User: What is the target?

Reply: It is an OmpH family outer membrane protein from Flavobacteriaceae, possibly just one domain of it.

User: Here is the target sequence: MKKIIGGLFLALTFLSCNKQKTGYVNTEKIVKEYKTMAATQDRYAKQNDELMADLEQKAKDYQAKVEEYQKNQGSMRASEREKTEQDLMAQRQQLQQEQQMRGRQLQQESQAAIDSIIKEVKGEVKAYGKANGYDFIYGQNDAGSIMYGKEEYDVTEDVIASLNKTEKDSIK

And here is the starting minibinder, 82 residues long: MSLEEEFKEFFSGSDGFFDLILEAAKNGNRTALARVLFFALLTGSPPEEVLEFASKGDNEDEDEVKEIFRSLFFNMVLKRFS

The predicted pose of the binder on its target:
């Protein structure tokens, strides 16, 4: 008697099981088509070009001073050569410190911008999933995390549209 | 000189990246200097990884240098999703 009742209860629980709502996104396509990603790439490409041009010009100016010293050192007194060599060494060290400081600062800023992009993409996927009743949204990548998915479960274009709409609304 | 030989020669020095900038400026290799700076600013990655990405484009063409930078930036973002 108890076994028959228990069997019926188990059968009813199997019949009442709800289907899980799942989706997936192509993370490569999101990053490629996200307008803030493209804008961020262009901003740091420009800032790197500007830093590079400035450092190159300062390096050329320094090298010209070295060449002028090399040309004139044979006609200089020993005390004049020593002071000029100390001044050139100090200028070299100062230029090297400038390169390291400005390079590190730009690297830190670019890394923070990348972290922000990742946070915004993940946040938008989460918001889309919550708004549309998804239990899980998986990331598809070239490593084969998802070998096949029906296109009706692909929410990539919806997430891209939401990301690019939010960027547009935040432009002043 | 090939891009690979240029990088190896510049990185063989004891003073590293700054000596590369000075040598590039002395020789007028602005594109080589830009490529090294892009890499150093992006990732701090080993010279071998820089050479792999940078060798796929025309490093004397400013537009192709920008595309190399975009590719490096894009791949760094993708790696952080993994």
């Amino acid at each position: 008697m108890k076994k028959i009742i228990g069997g019926l209860f188990l059968a009813l629980t199997f019949l009442s099981c709800n289907k899980q709502k799942t989706g997936y996104v192509n993370t490569e396509k999101i990053v490629k088509e996200y307008k803030t990603m493209a804008a961020t790439q262009d901003r740091y490409a420009k800032q790197n070009d500007e830093l590079m041009a400035d450092l190159e010009q300062k390096a050329k100016d320094y090298q010209a001073k070295v060449e002028e010293y090399q040309k004139n050192q044979g006609s200089m007194r020993a005390s004049e050569r020593e002071k000029t060599e100390q001044d050139l060494m100090a200028q070299r060290q100062q230029l090297q410190q400038e390169q390291q400081m400005r390079g590190r600062q730009l690297q830190q800023e670019s890394q923070a911008a990348i972290d922000s992009i990742i946070k915004e993409v993940k946040g938008e996927v989460k918001a889309y999933g919550k708004a549309n009743g998804y239990d899980f949204i998986y990331g598809q990548n070239d490593a084969g995390s998802i070998m096949y998915g029906k296109e009706e479960y692909d929410v990539t274009e919806d997430v891209i549209a939401s990301l690019n709409k939010t960027e547009k609304d935040s432009i002043k | 000189m090939s891009l690979e030989e240029e990088f190896k020669e510049f990185f063989s020095g004891s003073d590293g990246f700054f000596d590369l900038i000075l040598e590039a400026a002395k020789n007028g290799n602005r594109t080589a200097l830009a490529r090294v700076l892009f890499f150093a600013l992006l990732t701090g990655s080993p010279p071998e990884e820089v050479l792999e990405f940078a060798s796929k484009g025309d490093n004397e063409d400013e537009d192709e240098v920008k595309e190399i930078f975009r590719s490096l930036f894009f791949n760094m973002v993708l790696k952080r999703f993994s």

Where does it sit?

Reply: Along the target's helices, roughly from E28 to K60 and from R92 to K122. All structures and binding outcomes here are computed predictions, not measurements.

User: Taking the start as the parent sequence, tell me what the binder edits F18Y, A25W and L78S do to affinity.

Reply: They lower predicted affinity. In the parent, F18 lies against the target's R92, L95 and Q96, A25 against A59 and K60, and L78 against E28 and V31. The variant has no reliable placement, so added bulk at 25 and lost nonpolar surface at 78 are only suspects.

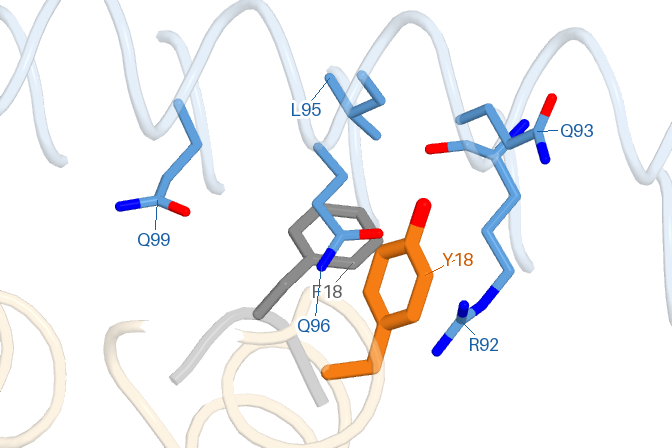
F18Y overlaid on the parent's pose near target R92, L95 and Q96, with the old side chain gray, the new one orange and target residues blue. In every panel, a dashed line is a polar contact in that particular model; the text follows the consensus of the predictions, so the two can differ.

User: Briefly: D15S, F17W and R70K, and binding?

Reply: No clear predicted effect. Position 15 still grazes target Q96, W17 still meets Q99, and K70 keeps arginine's contacts with Q41 and salt bridge to D42. Binder L42 and R80 lose hydrogen bonds to Q111, at little apparent cost. The parent stays.

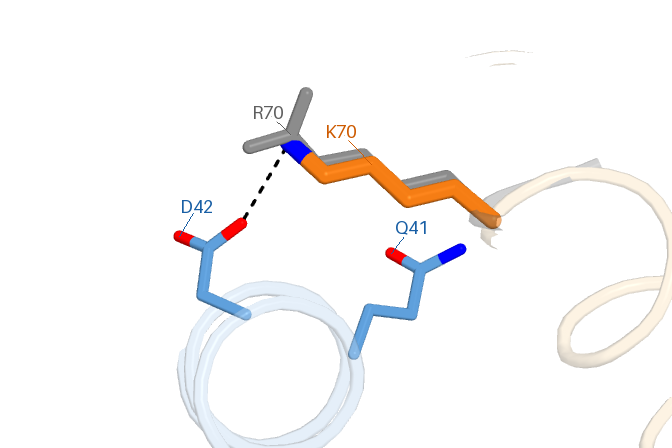
R70K beside target Q41 and D42.

User: Is complex formation favoured or disfavoured by I21L, L42I and F69Q?

Reply: Strongly favoured in the prediction, and this becomes the parent sequence. Position 21 shifts from target Q99 to L55 and E56. I42 keeps the backbone hydrogen bond to Q111, adds one to S110, and nestles against N48, L106 and Q107. Q69 gives up phenylalanine's contact with Y44 but donates a hydrogen bond to D49. Better nonpolar fit and a polar partner for that acid may both help, though no edit is isolated.

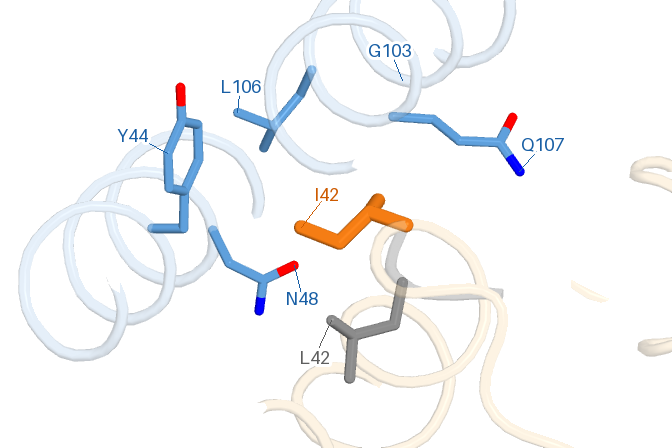
L42I among target N48, L106 and Q107.

User: Could D19E, V77M and F81L give the binder a tighter hold?

Reply: No, the predicted hold stays similar, and the parent stands. E19 preserves the salt bridge to target R92. M77 reaches beyond V31, M37 and I114 to I117 and I118, while L81 keeps I118 and V121 but trades V31 and K122 for T27. Gains and losses may cancel.

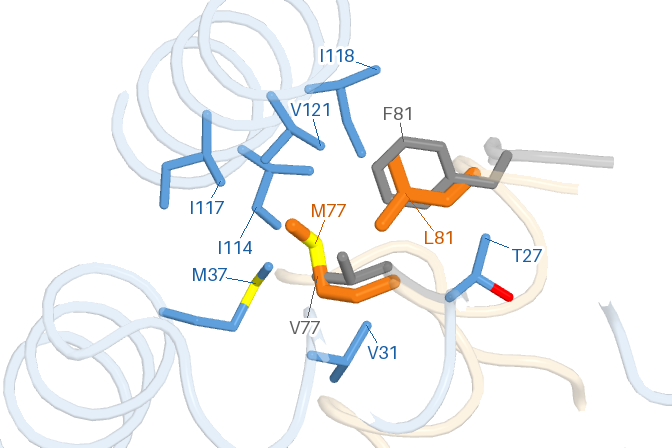
V77M and F81L near target V31, I117, I118 and V121.

User: Evaluate the effect of F38S, P46D and V77M on affinity.

Reply: Predicted affinity increases, making this the parent sequence. F38 rested against target L51, M52 and G103; the small S38 keeps M52 and hydrogen-bonds to N48. M77 again extends to I117 and I118, while loop position 46 has no lasting contact either way. Since V77M also appeared in an unchanged variant, the serine is a plausible contributor, but unproven.

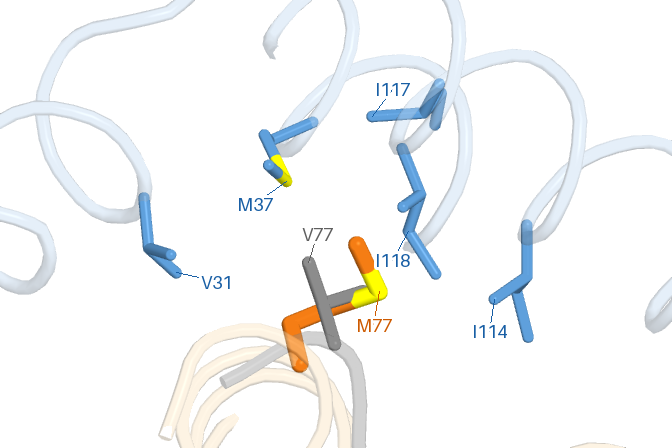
V77M among target V31, M37, I114, I117 and I118.

User: Tell me what A25Y, T31V and S82H do to affinity.

Reply: They lower it, by prediction. Binder V31 lacks the hydroxyl with which threonine hydrogen-bonded to target E56, and loses that contact altogether. Y25 keeps A59 but swaps K60 for E56, and H82 settles more firmly against N141. Losing the acid's partner is one likely cost.

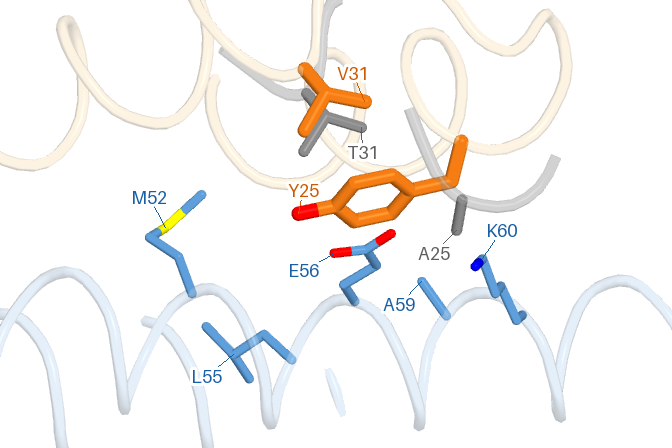
A25Y and T31V near target E56, A59 and K60.

User: Briefly: D46P, R70K and F81L, and binding?

Reply: No appreciable effect is predicted, so the parent stays. Position 46 remains away from the target, K70 meets Q41 as arginine did, and L81 retains T27, I118 and V121 while losing V31. Leucine seems to supply enough nonpolar surface there.

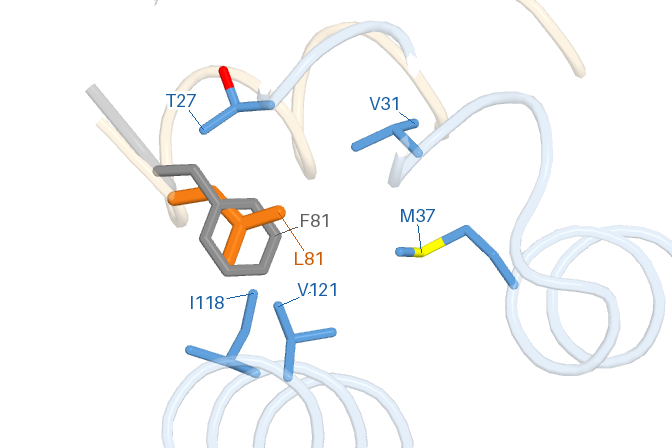
F81L near target T27, I118 and V121.

User: Is complex formation favoured or disfavoured by F39L, L41E and F73Y?

Reply: Strongly disfavoured in the model. L39 keeps target N48 but loses Y44 and A45. Y73 gains Y44 but leaves M37 and T40, perhaps because its hydroxyl suits that patch poorly. E41 preserves the backbone bond to Q107 while introducing a charge. Elsewhere, hydrogen bonds to E56 and Q111 disappear.

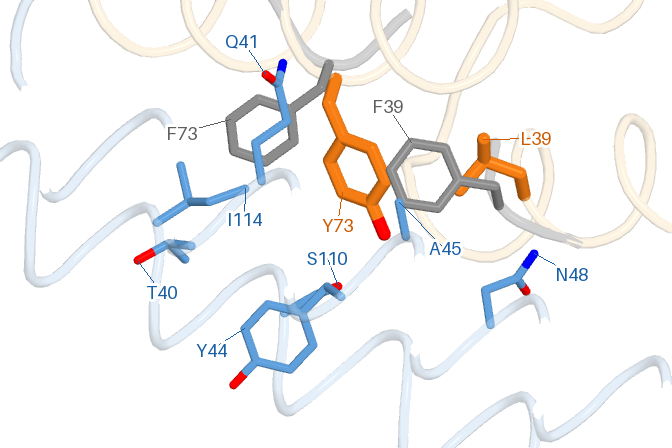
F73Y and F39L around target Q41, Y44, N48 and I114.

User: Could L21Q, S38A and L78Y tighten the hold?

Reply: No, a much looser hold is predicted, with no dependable pose to inspect. Q21 puts a polar group where leucine met target L55, A38 removes the hydroxyl that bonded to N48, and Y78 adds bulk by E28 and V31. Any of these could matter.

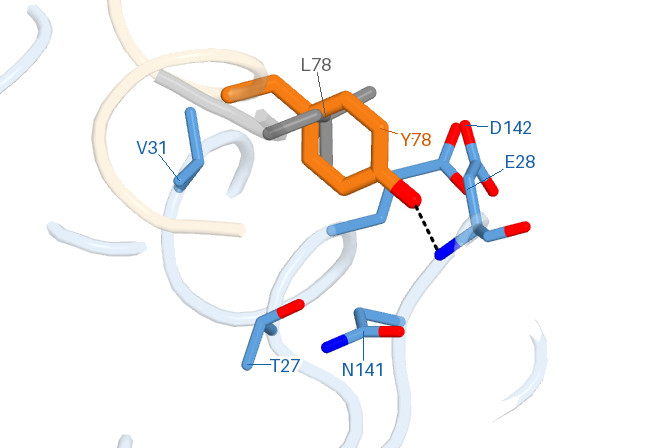
L78Y near target T27, E28 and V31.

User: Evaluate the effect of L22N, A25H and F74L.

Reply: Predicted affinity decreases. L22 lay against target A59 with a backbone bond to Q63, whereas N22 only skims both. H25 keeps K60 but loses A59, and L74 still meets V31. Thinner coverage of A59 may explain the decline.

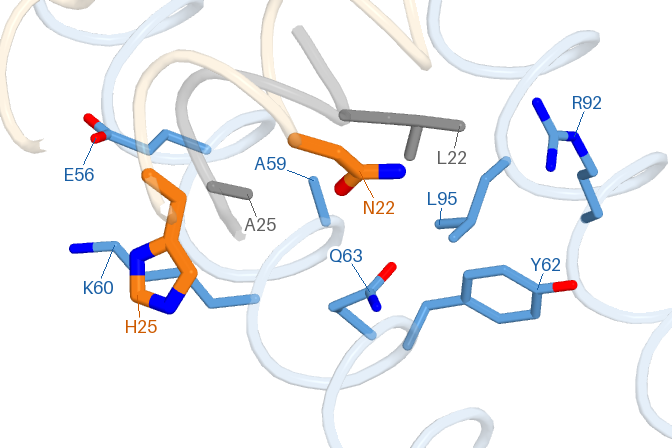
L22N and A25H near target A59, K60 and Q63.

User: Tell me what S14K, F74N and R80P do to affinity.

Reply: They sharply lower predicted affinity, and the binder's position becomes uncertain. In the parent, S14 only brushes the target and F74 covers V31, while R80 bonds to Q111, pairs with D115 and leans on I118. Proline cannot supply those polar interactions and may distort the helix; asparagine is a poor match for valine.

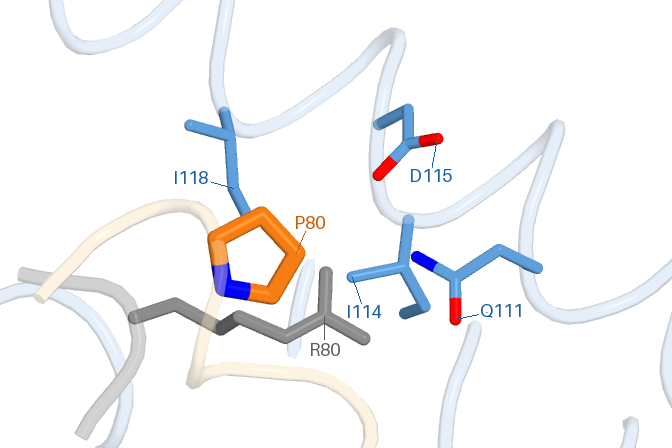
R80P near target Q111, D115 and I118.

User: Briefly: L22S, F73N and L78Q, and binding?

Reply: They badly impair predicted binding. S22 loses target A59 and Q63. N73 keeps only Q41, abandoning M37, T40 and I114, and Q78 drifts from E28 and V31. A new salt bridge from binder D15 to R92 apparently cannot offset so much lost nonpolar contact.

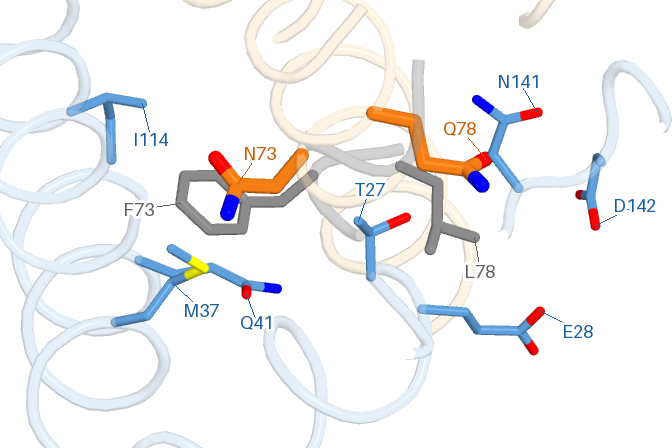
L78Q and F73N near target E28, M37, Q41 and I114.

User: Is complex formation favoured or disfavoured by A24K, T31N and L78W?

Reply: Heavily disfavoured, the prediction says, and no trustworthy pose emerges. The parent's A24 sits just beside target E56, T31 hydrogen-bonds to it, and L78 meets E28 and V31. Each replacement is larger, so crowding is possible, but contacts cannot settle it.

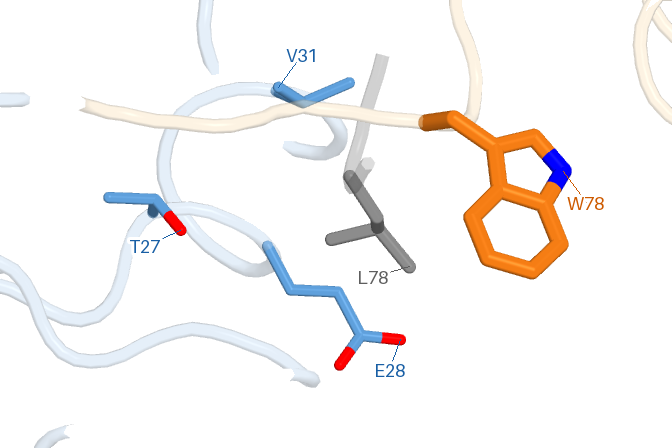
L78W near target T27, E28 and V31.

User: Could F17L, R35M and R80K give a tighter hold?

Reply: No, the predicted hold is far looser, without a settled placement. The parent's F17 meets target M52 and Q99, and R35 forms a salt bridge with D49, which methionine cannot do. K80 keeps the charge that pairs with D115 but has less reach and fewer hydrogen-bonding options. The blame cannot be divided.

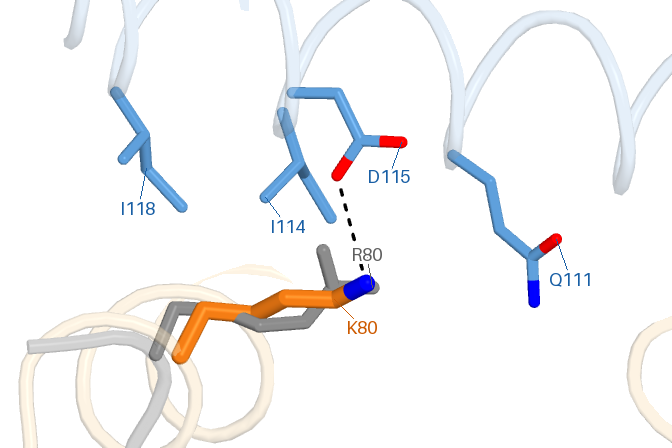
R80K near target Q111, D115 and I118.

User: Evaluate the effect of K26Q, A34R and M77N.

Reply: Computed affinity decreases steeply. Q26 makes only faint contact with target Q63, and N77 loses I117 and I118 while placing an amide among nonpolar residues. R34 gains a salt bridge with E56, but binder T31 loses its bond to that acid, so one interaction may simply displace another.

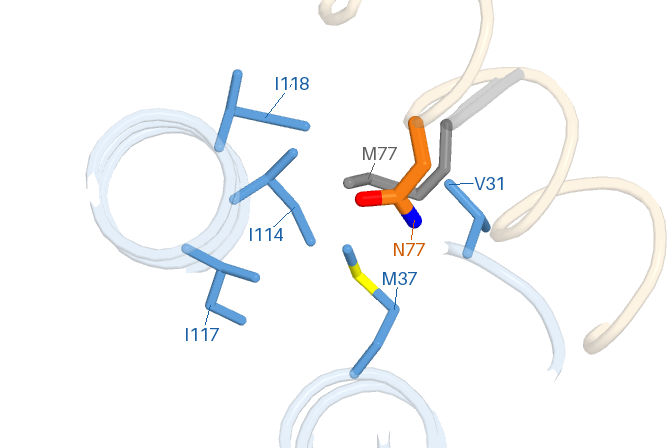
M77N among target V31, M37, I114 and I118.

User: Tell me what F39Y, I42L and L78G do to affinity.

Reply: They lower modelled affinity. Y39 keeps the ring's contacts and adds hydrogen bonds to target Q41, and L42 matches isoleucine's contacts. G78, however, loses E28 and scarcely reaches V31. Glycine also destabilises helices, making it the likeliest cause.

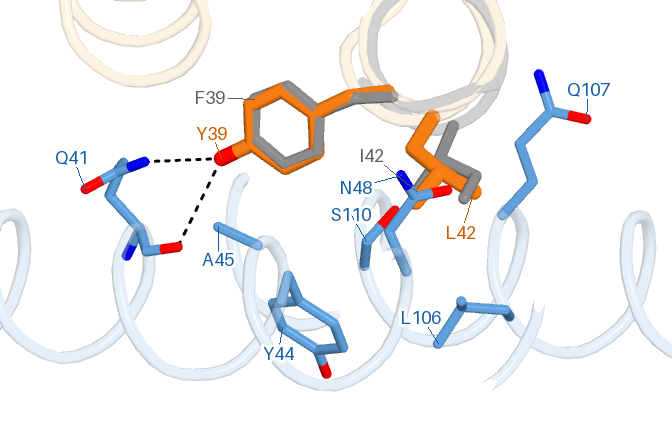
I42L and F39Y near target Q41, Y44, N48 and L106.

User: Briefly: L21H, F73H and F74Y, and binding?

Reply: They greatly impair it in the prediction. H21 keeps target L55 but exchanges E56 for M52, H73 loses M37 and T40, and Y74 adds K32 to V31. Hydrogen bonds to E56 and Q111 also vanish. Histidine may be too polar for both sites.

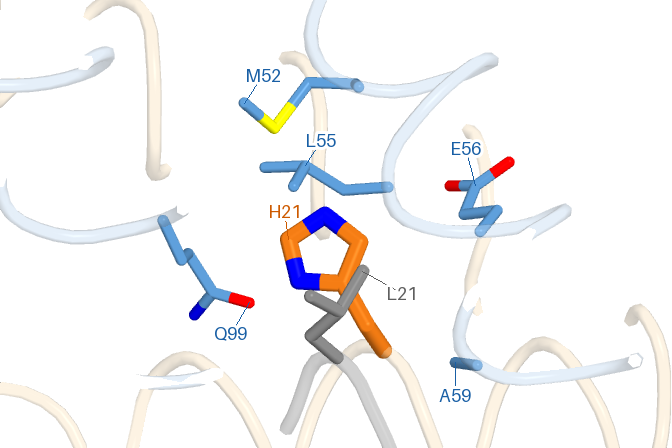
L21H near target M52, L55 and E56.

User: Is complex formation favoured or disfavoured by I42V, F74Y and M77V?

Reply: Neither; predicted formation is essentially unaffected. V42 loses target N48 and Q107 but keeps L106 and backbone bonding to Q111. V77 retreats from I117 and I118, while Y74 spreads onto K32, M37 and Q41, possibly compensating. Its tolerance here points toward the histidines in the previous variant.

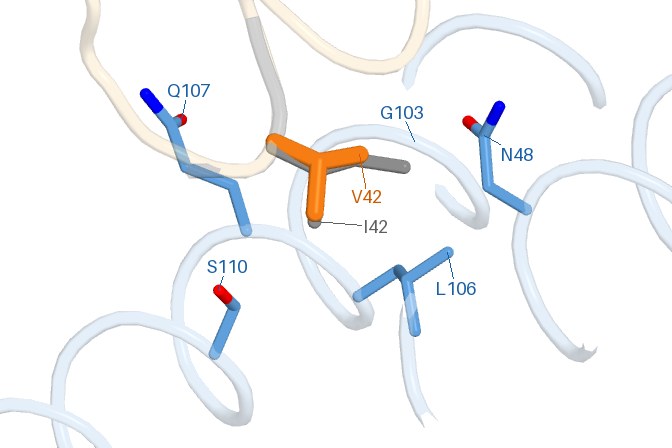
I42V near target N48, L106 and Q107.

User: Which design is best overall?

Reply: The parent carrying I21L, F38S, L42I, P46D, F69Q and V77M. It is predicted to bind far better than the start, with a confidently modelled interface.

Its sequence is: MSLEEEFKEFFSGSDGFFDLLLEAAKNGNRTALARVLSFALITGSDPEEVLEFASKGDNEDEDEVKEIQRSLFFNMMLKRFS

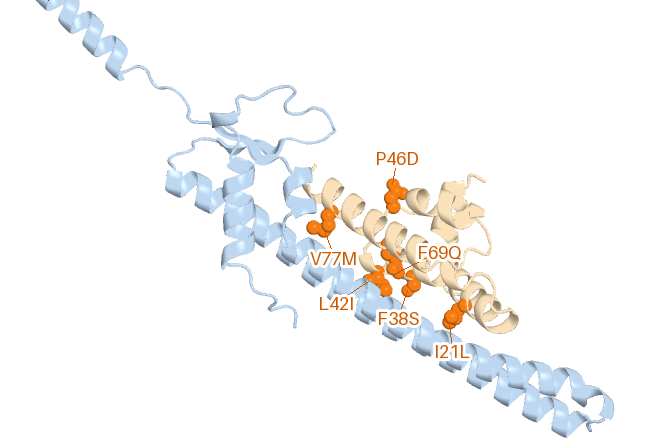
The final complex, with the target pale blue, the binder pale orange and side chains changed from the start as orange spheres.

User: What does this target want from a binder?

Reply: The predictions favour nonpolar coverage with well-placed polar partners, though grouped edits make each preference an inference. On the binder, F73, M77, L78 and F81 cover the target surface around V31, M37, I114 and I118. L21 and L22 meet L55 and A59, F39 meets Y44, and I42 meets L106. Valine at 42 or 77, leucine at 81 and tyrosine at 74 appear tolerable.

The favoured polar pairs, binder first, are T31 with E56, S38 with N48, R35 and Q69 with D49, and R80 with Q111 and D115.

The predictions argue against bulky rings at 25, polar residues at 21, 22 and 77, and replacing T31, F73, L78 or R80. An extra salt bridge or hydrogen bond does not rescue variants that give up nonpolar contact.